# Designing a minibinder against a bacterial four-helix bundle

The target is a bacterial four-helix bundle protein, and the sequence used here may be one domain of it.

Target sequence: MTKSKVYDLEERSFQFSKNVAIFCRKIPKNSANFIYVKQLLRSSSSIGANYIEANEALSKKDFRMRVKIARKEAKETAYWLRLLIETNNDKINKKEADNLFGEAIELKKILSAMIVK

The site spans a helical surface, including target Phe14, Ser45, Ala49 and the acidic Glu10, Glu53 and Glu56, and extends to a loop bearing Leu58. An 84-residue minibinder meets it mainly through its first and third helices.

Starting design: MLKVYVEILLEASYKSVKRLLKYANPEEKKRLRELAKRLKEAIKKLEENEDFDDKEAFQKYMKIWKEIRKEVRAIRKEIKKRRQ

Predicted starting complex, target first:
Amino acid sequence: MTKSKVYDLEERSFQFSKNVAIFCRKIPKNSANFIYVKQLLRSSSSIGANYIEANEALSKKDFRMRVKIARKEAKETAYWLRLLIETNNDKINKKEADNLFGEAIELKKILSAMIVK
Amino acid sequence: MLKVYVEILLEASYKSVKRLLKYANPEEKKRLRELAKRLKEAIKKLEENEDFDDKEAFQKYMKIWKEIRKEVRAIRKEIKKRRQ
């Protein structure tokens, strides 16, 4: 693992969080969506935050723990995105939502590979 | 909407600083406590301030976070040297 790989994933996770926030701005405002959007914003932002903390770990055990938390947040992000997709059909940009869902899954896969090692 | 992102980054940094205290020497503890104070102050202002929707505000808080992260990294490096 090199410093450039670390910075790339930090930047990638920031861009993901930004894109999720932009998407959420366009979601129809109702009581259910208010909850889903709140959870989605939190979980998506937590991926990068926990990965950043993993890179600052003092031990390999601490690193793995932080990466596992980031992975959990990525799984949760995919869950909230799916819930928004399934409950808002033609009222959201499905292509945008599917792209974000795919990126959440890719981030999860990347984080999983770090744990296995 | 990016308010949540910045809030979470600042909170994560605050927790990281607090965890480092148990490994720090007295001089490093003083620096870490000052960083924790700056982070908590920034988090409080962020939570109470509806003016954050401005892009300039986002960039201001990201700059604060980046400056603190740089100093935390320096302290962490000192701690790692002592732990061999």
């Amino acid at each position: 693992m090199t410093k450039s790989k670390v910075y790339d994933l930090e930047e990638r996770s920031f861009q993901f969080s930004k894109n999720v926030a932009i998407f959420c701005r366009k979601i129809p405002k109702n009581s259910a969506n208010f909850i889903y959007v709140k959870q989605l914003l939190r979980s998506s932002s937590s991926i990068g935050a926990n990965y950043i903390e993993a890179n600052e770990a003092l031990s390999k055990k601490d690193f793995r723990m932080r990466v596992k938390i980031a992975r959990k947040e990525a799984k949760e992000t995919a869950y909230w995105l799916r819930l928004l997709i399934e409950t808002n059909n033609d009222k959201i940009n499905k292509k945008e939502a599917d792209n974000l869902f795919g990126e959440a899954i890719e981030l999860k896969k990347i984080l999983s590979a770090m744990i296995v090692k | 909407m990016l308010k949540v992102y910045v809030e979470i980054l600042l909170e994560a940094s605050y927790k990281s600083v607090k965890r480092l205290l148990k490994y720090a020497n007295p001089e490093e503890k003083k620096r870490l406590r000052e960083l924790a104070k700056r982070l908590k102050e920034a988090i409080k202002k962020l939570e109470e301030n509806e003016d954050f929707d401005d892009k300039e505000a986002f960039q201001k808080y990201m700059k604060i976070w980046k400056e603190i992260r740089k100093e935390v990294r320096a302290i962490r490096k000192e701690i790692k040297k002592r732990r061999q």

Every structure and outcome here is a computed prediction, untested by experiment. All changes are to the binder, and each mutant is built on and compared with the current lead, the best design so far.

## Contacts along the binder's first helix

The first mutant has lysine in place of Ser13, threonine in place of Ser16 and glutamate in place of Lys22. It is a better predicted binder and becomes the current lead. Ser13 only grazes target Glu53, whereas the longer, positive lysine lies against it and forms a salt bridge, a plausible source of the gain. Thr16 keeps serine's hydrogen bond to that glutamate, and position 22 stays clear of the target.

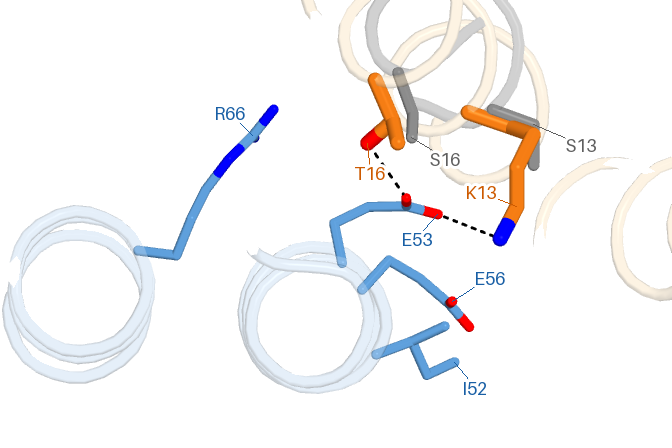
Lys13 and Thr16 near target Ile52, Glu53 and Glu56, with old side chains gray, new ones orange and target residues blue. In every panel, a dashed line is a polar contact in that particular model; the text counts only contacts that most of the models share.

Arginine in place of Tyr5, alanine in place of Leu20 and phenylalanine in place of Arg73 give a mutant that underperforms in silico. Arg5 hydrogen-bonds to target Ser17 and reaches Lys18, but gives up the ring's contacts with Phe14 and Ser45. Ala20 hardly reaches target Leu58, and Phe73 loses the salt bridge to target Glu56.

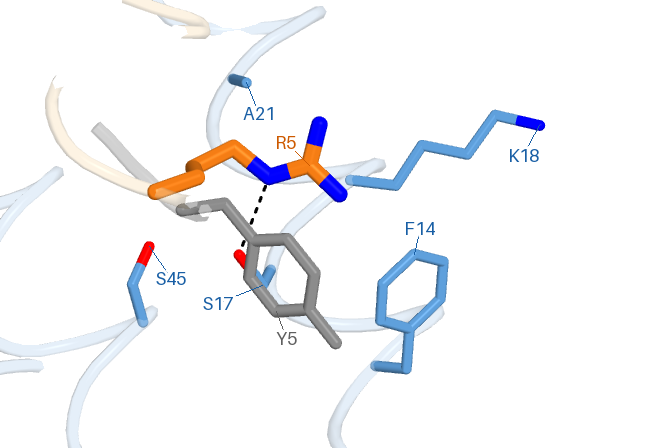
Arginine in place of Tyr5, beside target Phe14, Ser17, Lys18 and Ser45.

With serine in place of both Lys13 and Thr16, and tyrosine in place of Trp65, the design scores far below the current lead. Ser16 still hydrogen-bonds to target Glu53, but the salt bridge from position 13 is gone. The smaller ring at 65 only brushes target Ile52.

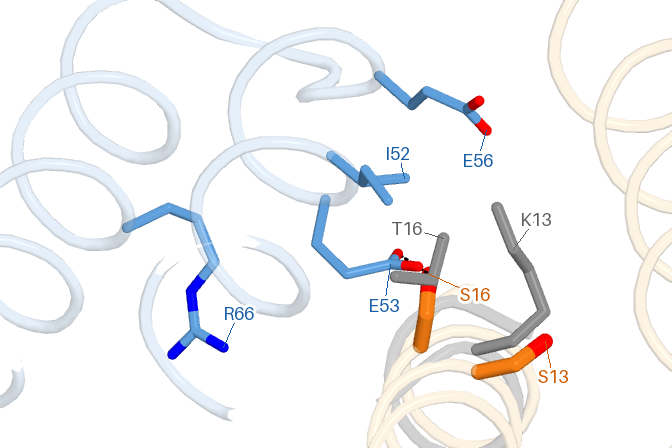
Serines at positions 13 and 16, near target Ile52, Glu53 and Glu56.

## The target's helical face and adjoining loop

The next mutant carries histidine in place of Tyr5, phenylalanine in place of Leu9, lysine in place of Arg69 and leucine in place of Lys80. The predicted effect is strongly negative. The binder cannot be placed reliably, so the fate of the old contacts, including Leu9 with target Ala49 and Arg69 with target Glu10, is unknown.

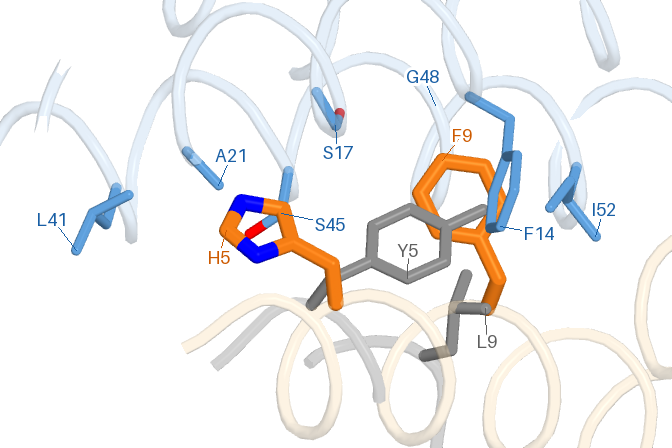
His5 and Phe9 with target Phe14, Ser17, Ser45 and Ile52.

Threonine in place of Tyr5, aspartate in place of Ile8 and histidine in place of Arg19 make a much poorer predicted binder. Thr5 loses target Phe14 and Ser17. Asp8 hydrogen-bonds to target Ser45, but probably pays for bringing a charge where a hydrocarbon chain fitted. His19 trades a salt bridge to target Asp62 for a hydrogen bond, and Arg69 loses its pairing with target Glu10.

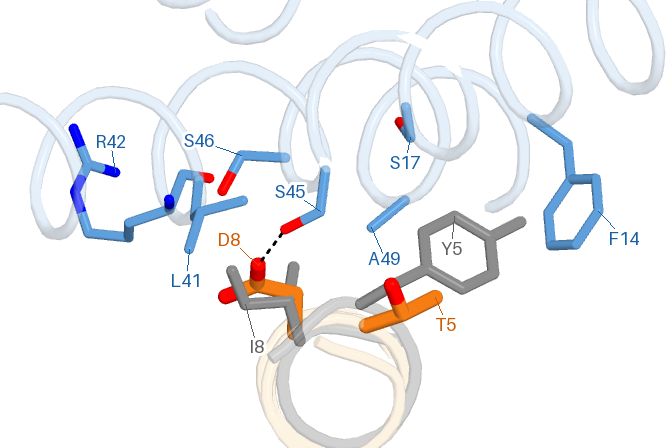
Thr5 and Asp8 facing target Phe14, Arg42 and Ser45.

A mutant with asparagine in place of both Lys13 and Arg69, and tyrosine in place of Arg19, underperforms badly in silico. Tyr19 spreads over target Ala57, Leu58 and Asp62, hydrogen-bonding to the latter two. Yet the salt bridges to target Glu53, Asp62 and Glu10 all vanish, suggesting that neutral contacts cannot make up for charge on this acidic surface.

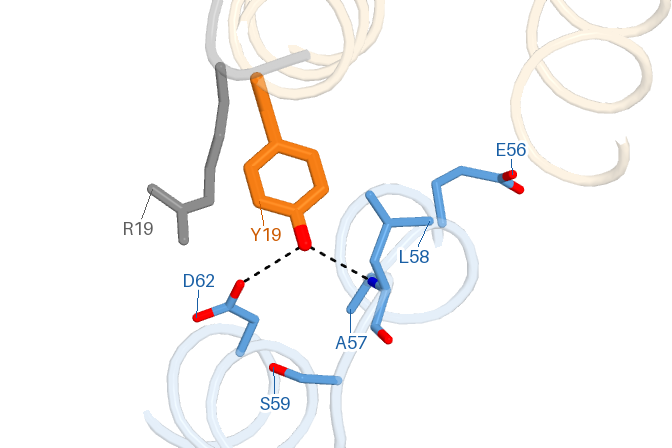
Tyrosine in place of Arg19, beside target Ala57, Leu58 and Asp62.

The predicted effect of threonine in place of Ala12, methionine in place of Lys13 and tyrosine in place of Trp65 is also strongly negative. Position 12 shifts its contact from target Glu53 to Ala49, and Tyr65 skims target Ile52. Methionine approaches lysine in length but is uncharged and scarcely meets target Glu53, which again points to the salt bridge.

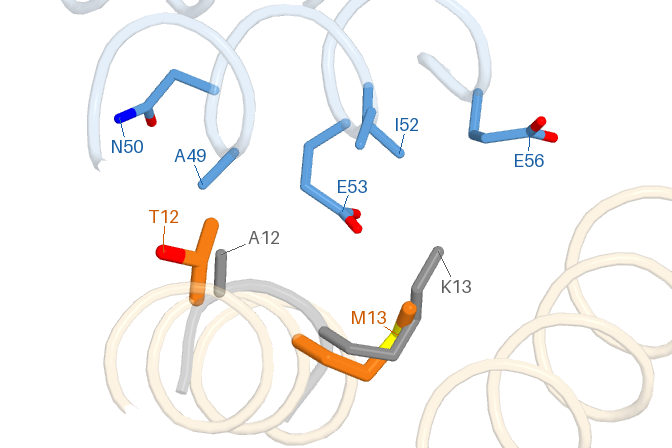
Thr12 and Met13 near target Ala49, Ile52 and Glu53.

Another mutant combines leucine in place of Val4, tyrosine in place of Leu9, and isoleucine in place of both Leu20 and Tyr23. It scores far below the current lead. Leu4 adds target Arg42, Tyr9 adds target Ile52, and both isoleucines keep target Leu58. However, Tyr5 loses target Ser45 and binder Phe58 loses target Phe14, so the added bulk may disturb the neighboring fit.

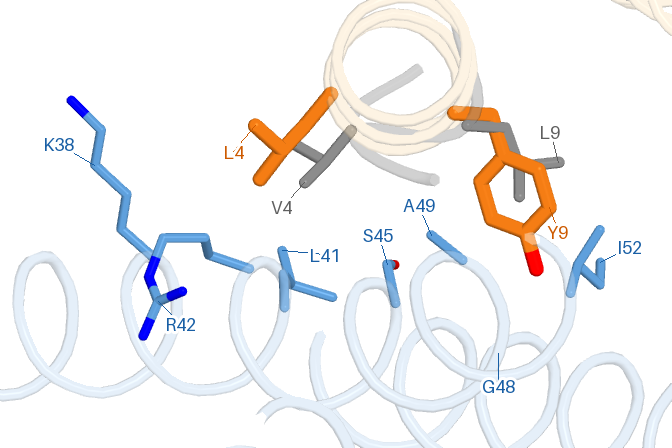
Leu4 and Tyr9 with target Leu41, Arg42, Ala49 and Ile52.

With phenylalanine in place of Tyr5, leucine in place of Ile8, histidine in place of Arg19 and arginine in place of Tyr23, the design is a far poorer predicted binder. Phe5 and Leu8 keep the old partners, and Leu8 adds target Ser46. Likelier costs are the lost salt bridge to target Asp62, Arg23's faint contact with target Leu58, and Val4's separation from target Leu41.

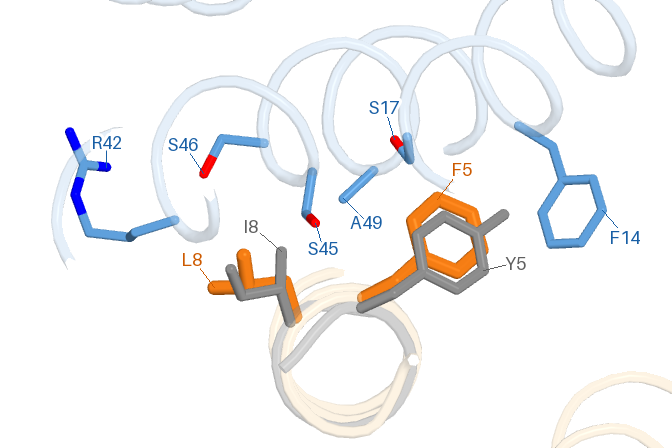
Phe5 and Leu8 against target Phe14, Arg42, Ser45 and Ser46.

## Around target Ala49, Glu53 and Glu56

Aspartate in place of Leu2, phenylalanine in place of Lys13, proline in place of Phe58 and glutamine in place of Lys80 produce a mutant that greatly underperforms in silico. Phe13 lies against target Ile52 and Glu56, while target Glu53 loses its bonds to positions 13 and 16, though Arg19 now pairs with it. Pro58 leaves target Phe14 and may distort the binder's third helix. Contacts at positions 2 and 80 alter little.

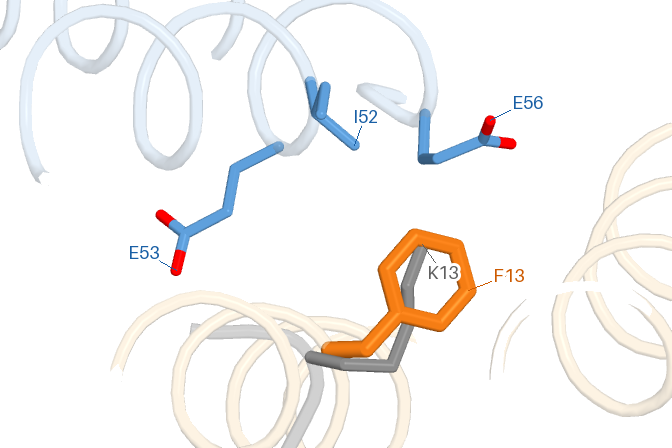
Phenylalanine in place of Lys13, with target Ile52, Glu53 and Glu56.

The next changes are leucine in place of Val4, valine in place of Ala12, glutamine in place of Arg76 and aspartate in place of Lys80. Their predicted effect is strongly negative, although Leu4 and Val12 both gain contacts. Gln76 keeps the hydrogen bond to the backbone of target Glu56 but loses that to Ala57, and Asp80 largely withdraws from target Leu58. The more negative helix end probably suits this acidic region poorly.

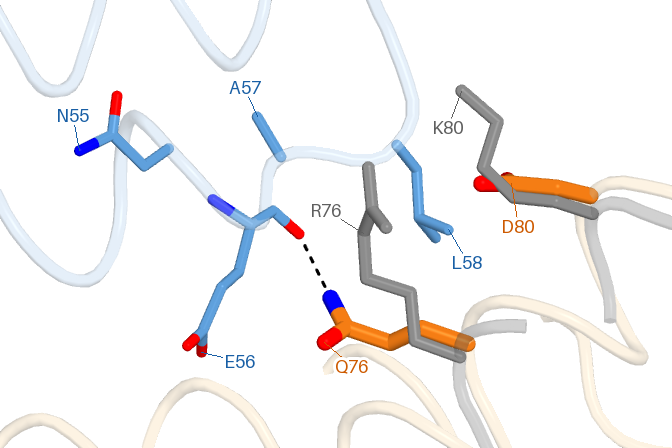
Gln76 and Asp80 beside target Glu56, Ala57 and Leu58.

A mutant with methionine in place of both Leu2 and Lys66, threonine in place of Ala12 and phenylalanine in place of Leu20 outperforms the current lead in silico and replaces it. Met2 rests against target Lys18, which leucine only grazed, and Thr12 meets target Ala49. Phe20 offers target Leu58 a broader nonpolar face, though Lys80 loses that contact. Position 66 stays off the interface. Closer packing may explain the gain, but no single change can be credited.

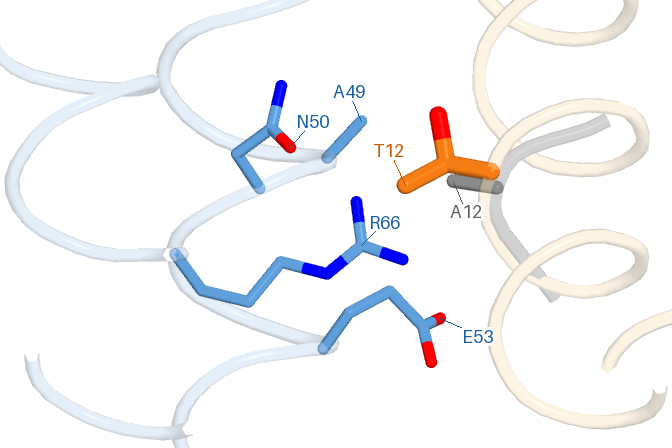
Threonine in place of Ala12, near target Ala49, Asn50 and Glu53.

Valine in place of Ile8, asparagine in place of Leu9, aspartate in place of Thr12 and leucine in place of Tyr23 yield a poorer predicted binder. Positions 8, 9 and 12 keep their partners, and Asp12 adds a hydrogen bond to target Asn50. Still, strongly polar groups now cover the nonpolar target Ala49, probably at a cost in shed water, and Leu23 falls mostly short of target Leu58.

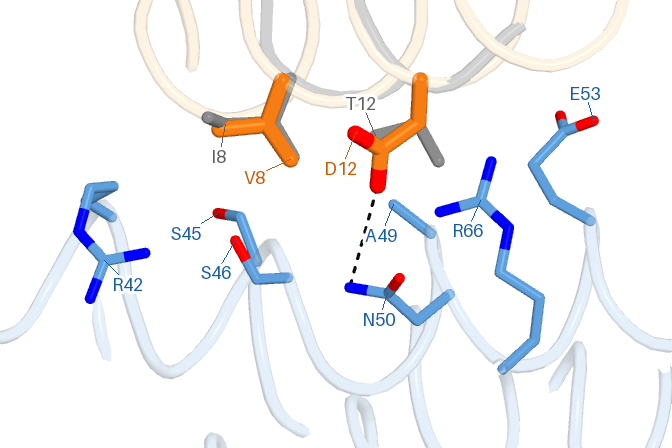
Val8 and Asp12 facing target Ser45, Ser46, Ala49 and Asn50.

## The binder's N-terminus and flanking contacts

The next mutant has glycine in place of Met1, isoleucine in place of Leu39, arginine in place of Asn49 and tyrosine in place of Trp65. It scores about level with the current lead, which is retained. Position 1 is marginal either way, and positions 39 and 49 lie off the interface. Tyr65 loosens the contact with target Ile52, so this change alone seems unlikely to explain the earlier large drops.

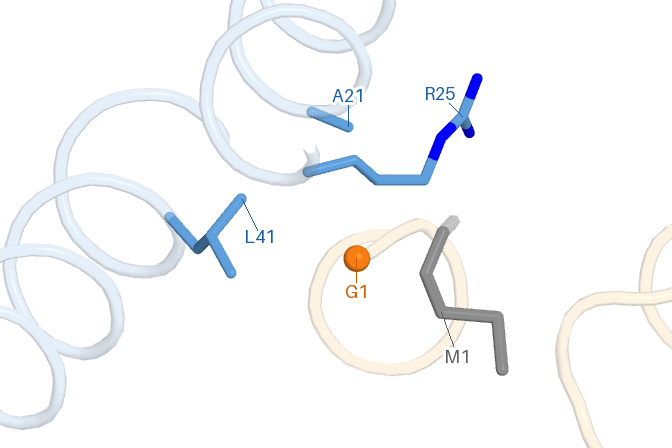
Glycine in place of Met1, near target Ala21, Arg25 and Leu41.

With phenylalanine in place of Tyr5, alanine in place of Arg69 and histidine in place of Arg76, the design scores far below the current lead. Phe5 preserves tyrosine's contacts. Ala69 loses the salt bridge to target Glu10, and His76 keeps the backbone hydrogen bond to target Ala57 but loses that to Glu56. Removing these arginines is the likelier cause.

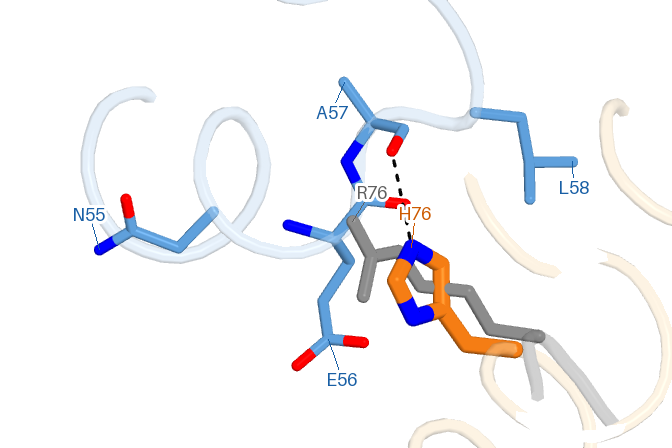
Histidine in place of Arg76, beside target Glu56, Ala57 and Leu58.

Glutamate in place of Arg19, isoleucine in place of Leu21 and tyrosine in place of Trp65 make a much poorer predicted binder. The binder shifts on the target, and Tyr65 leaves target Ile52 for Ser45 and Ser46. Position 21 makes no lasting contact. The charge reversal is the main suspect, since Glu19 loses the salt bridge to target Asp62 and would be expected to repel it.

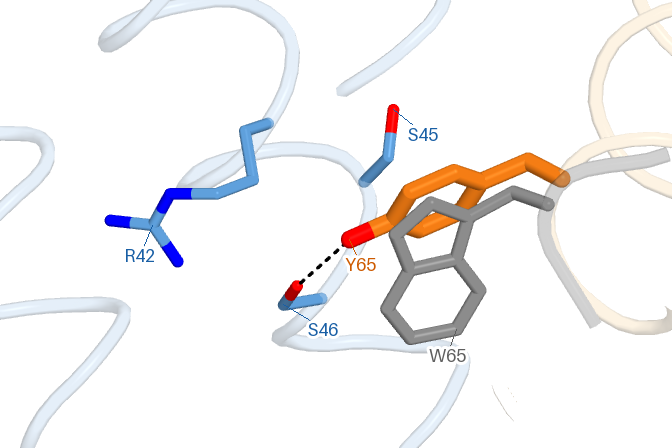
Tyrosine in place of Trp65 near target Arg42, Ser45 and Ser46, with the old binder laid onto the new pose.

A mutant with serine in place of Met2, isoleucine in place of both Thr12 and Phe20, and lysine in place of Tyr23 underperforms in silico. Ser2 gives up target Lys18, but Met1 moves onto that region, and Ile12 adds target Glu53. Ile20 and Lys23 both still reach target Leu58. The contacts do not clearly explain the decline.

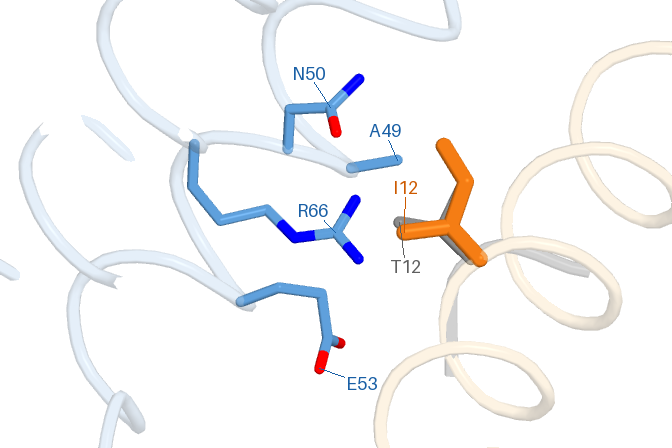
Isoleucine in place of Thr12, near target Ala49 and Glu53.

## The interface as a whole

The best design is the current lead, which carries Lys13, Thr16 and Glu22 together with the later Met2, Thr12, Phe20 and Met66. It scores far above the starting design, and its interface is predicted with confidence.

Final design: MMKVYVEILLETKYKTVKRFLEYANPEEKKRLRELAKRLKEAIKKLEENEDFDDKEAFQKYMKIWMEIRKEVRAIRKEIKKRRQ

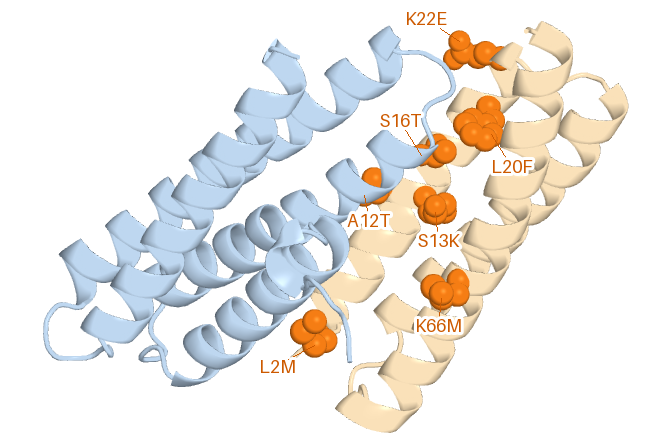
The final complex, target pale blue and binder pale orange, with side chains that differ from the start as orange spheres.

Because the changes came in groups, each preference is an inference. The predictions most consistently favor positive side chains facing the target's acidic residues: binder Lys13 for Glu53, Arg19 for Asp62, Arg69 for Glu10 and Arg73 for Glu56. Binder Arg76 bonds to the backbone of target Glu56 and Ala57, and a small hydroxyl-bearing residue at 16 further secures target Glu53.

For packing, they favor an aromatic ring at binder position 5 against target Phe14, aliphatic chains at 4, 8 and 9 along target Leu41, Ser45 and Ala49, and a compact, uncharged residue at 12. The lead also sets Met2 against target Lys18 and covers target Leu58 with aromatic rings at 20 and 23. Trp65 meets target Ile52, although tyrosine can be tolerated there.

The predictions argue against neutralizing or reversing the salt-bridging residues, placing acids at binder positions 8 or 12, enlarging positions 4 and 9, and thinning the cover over target Leu58.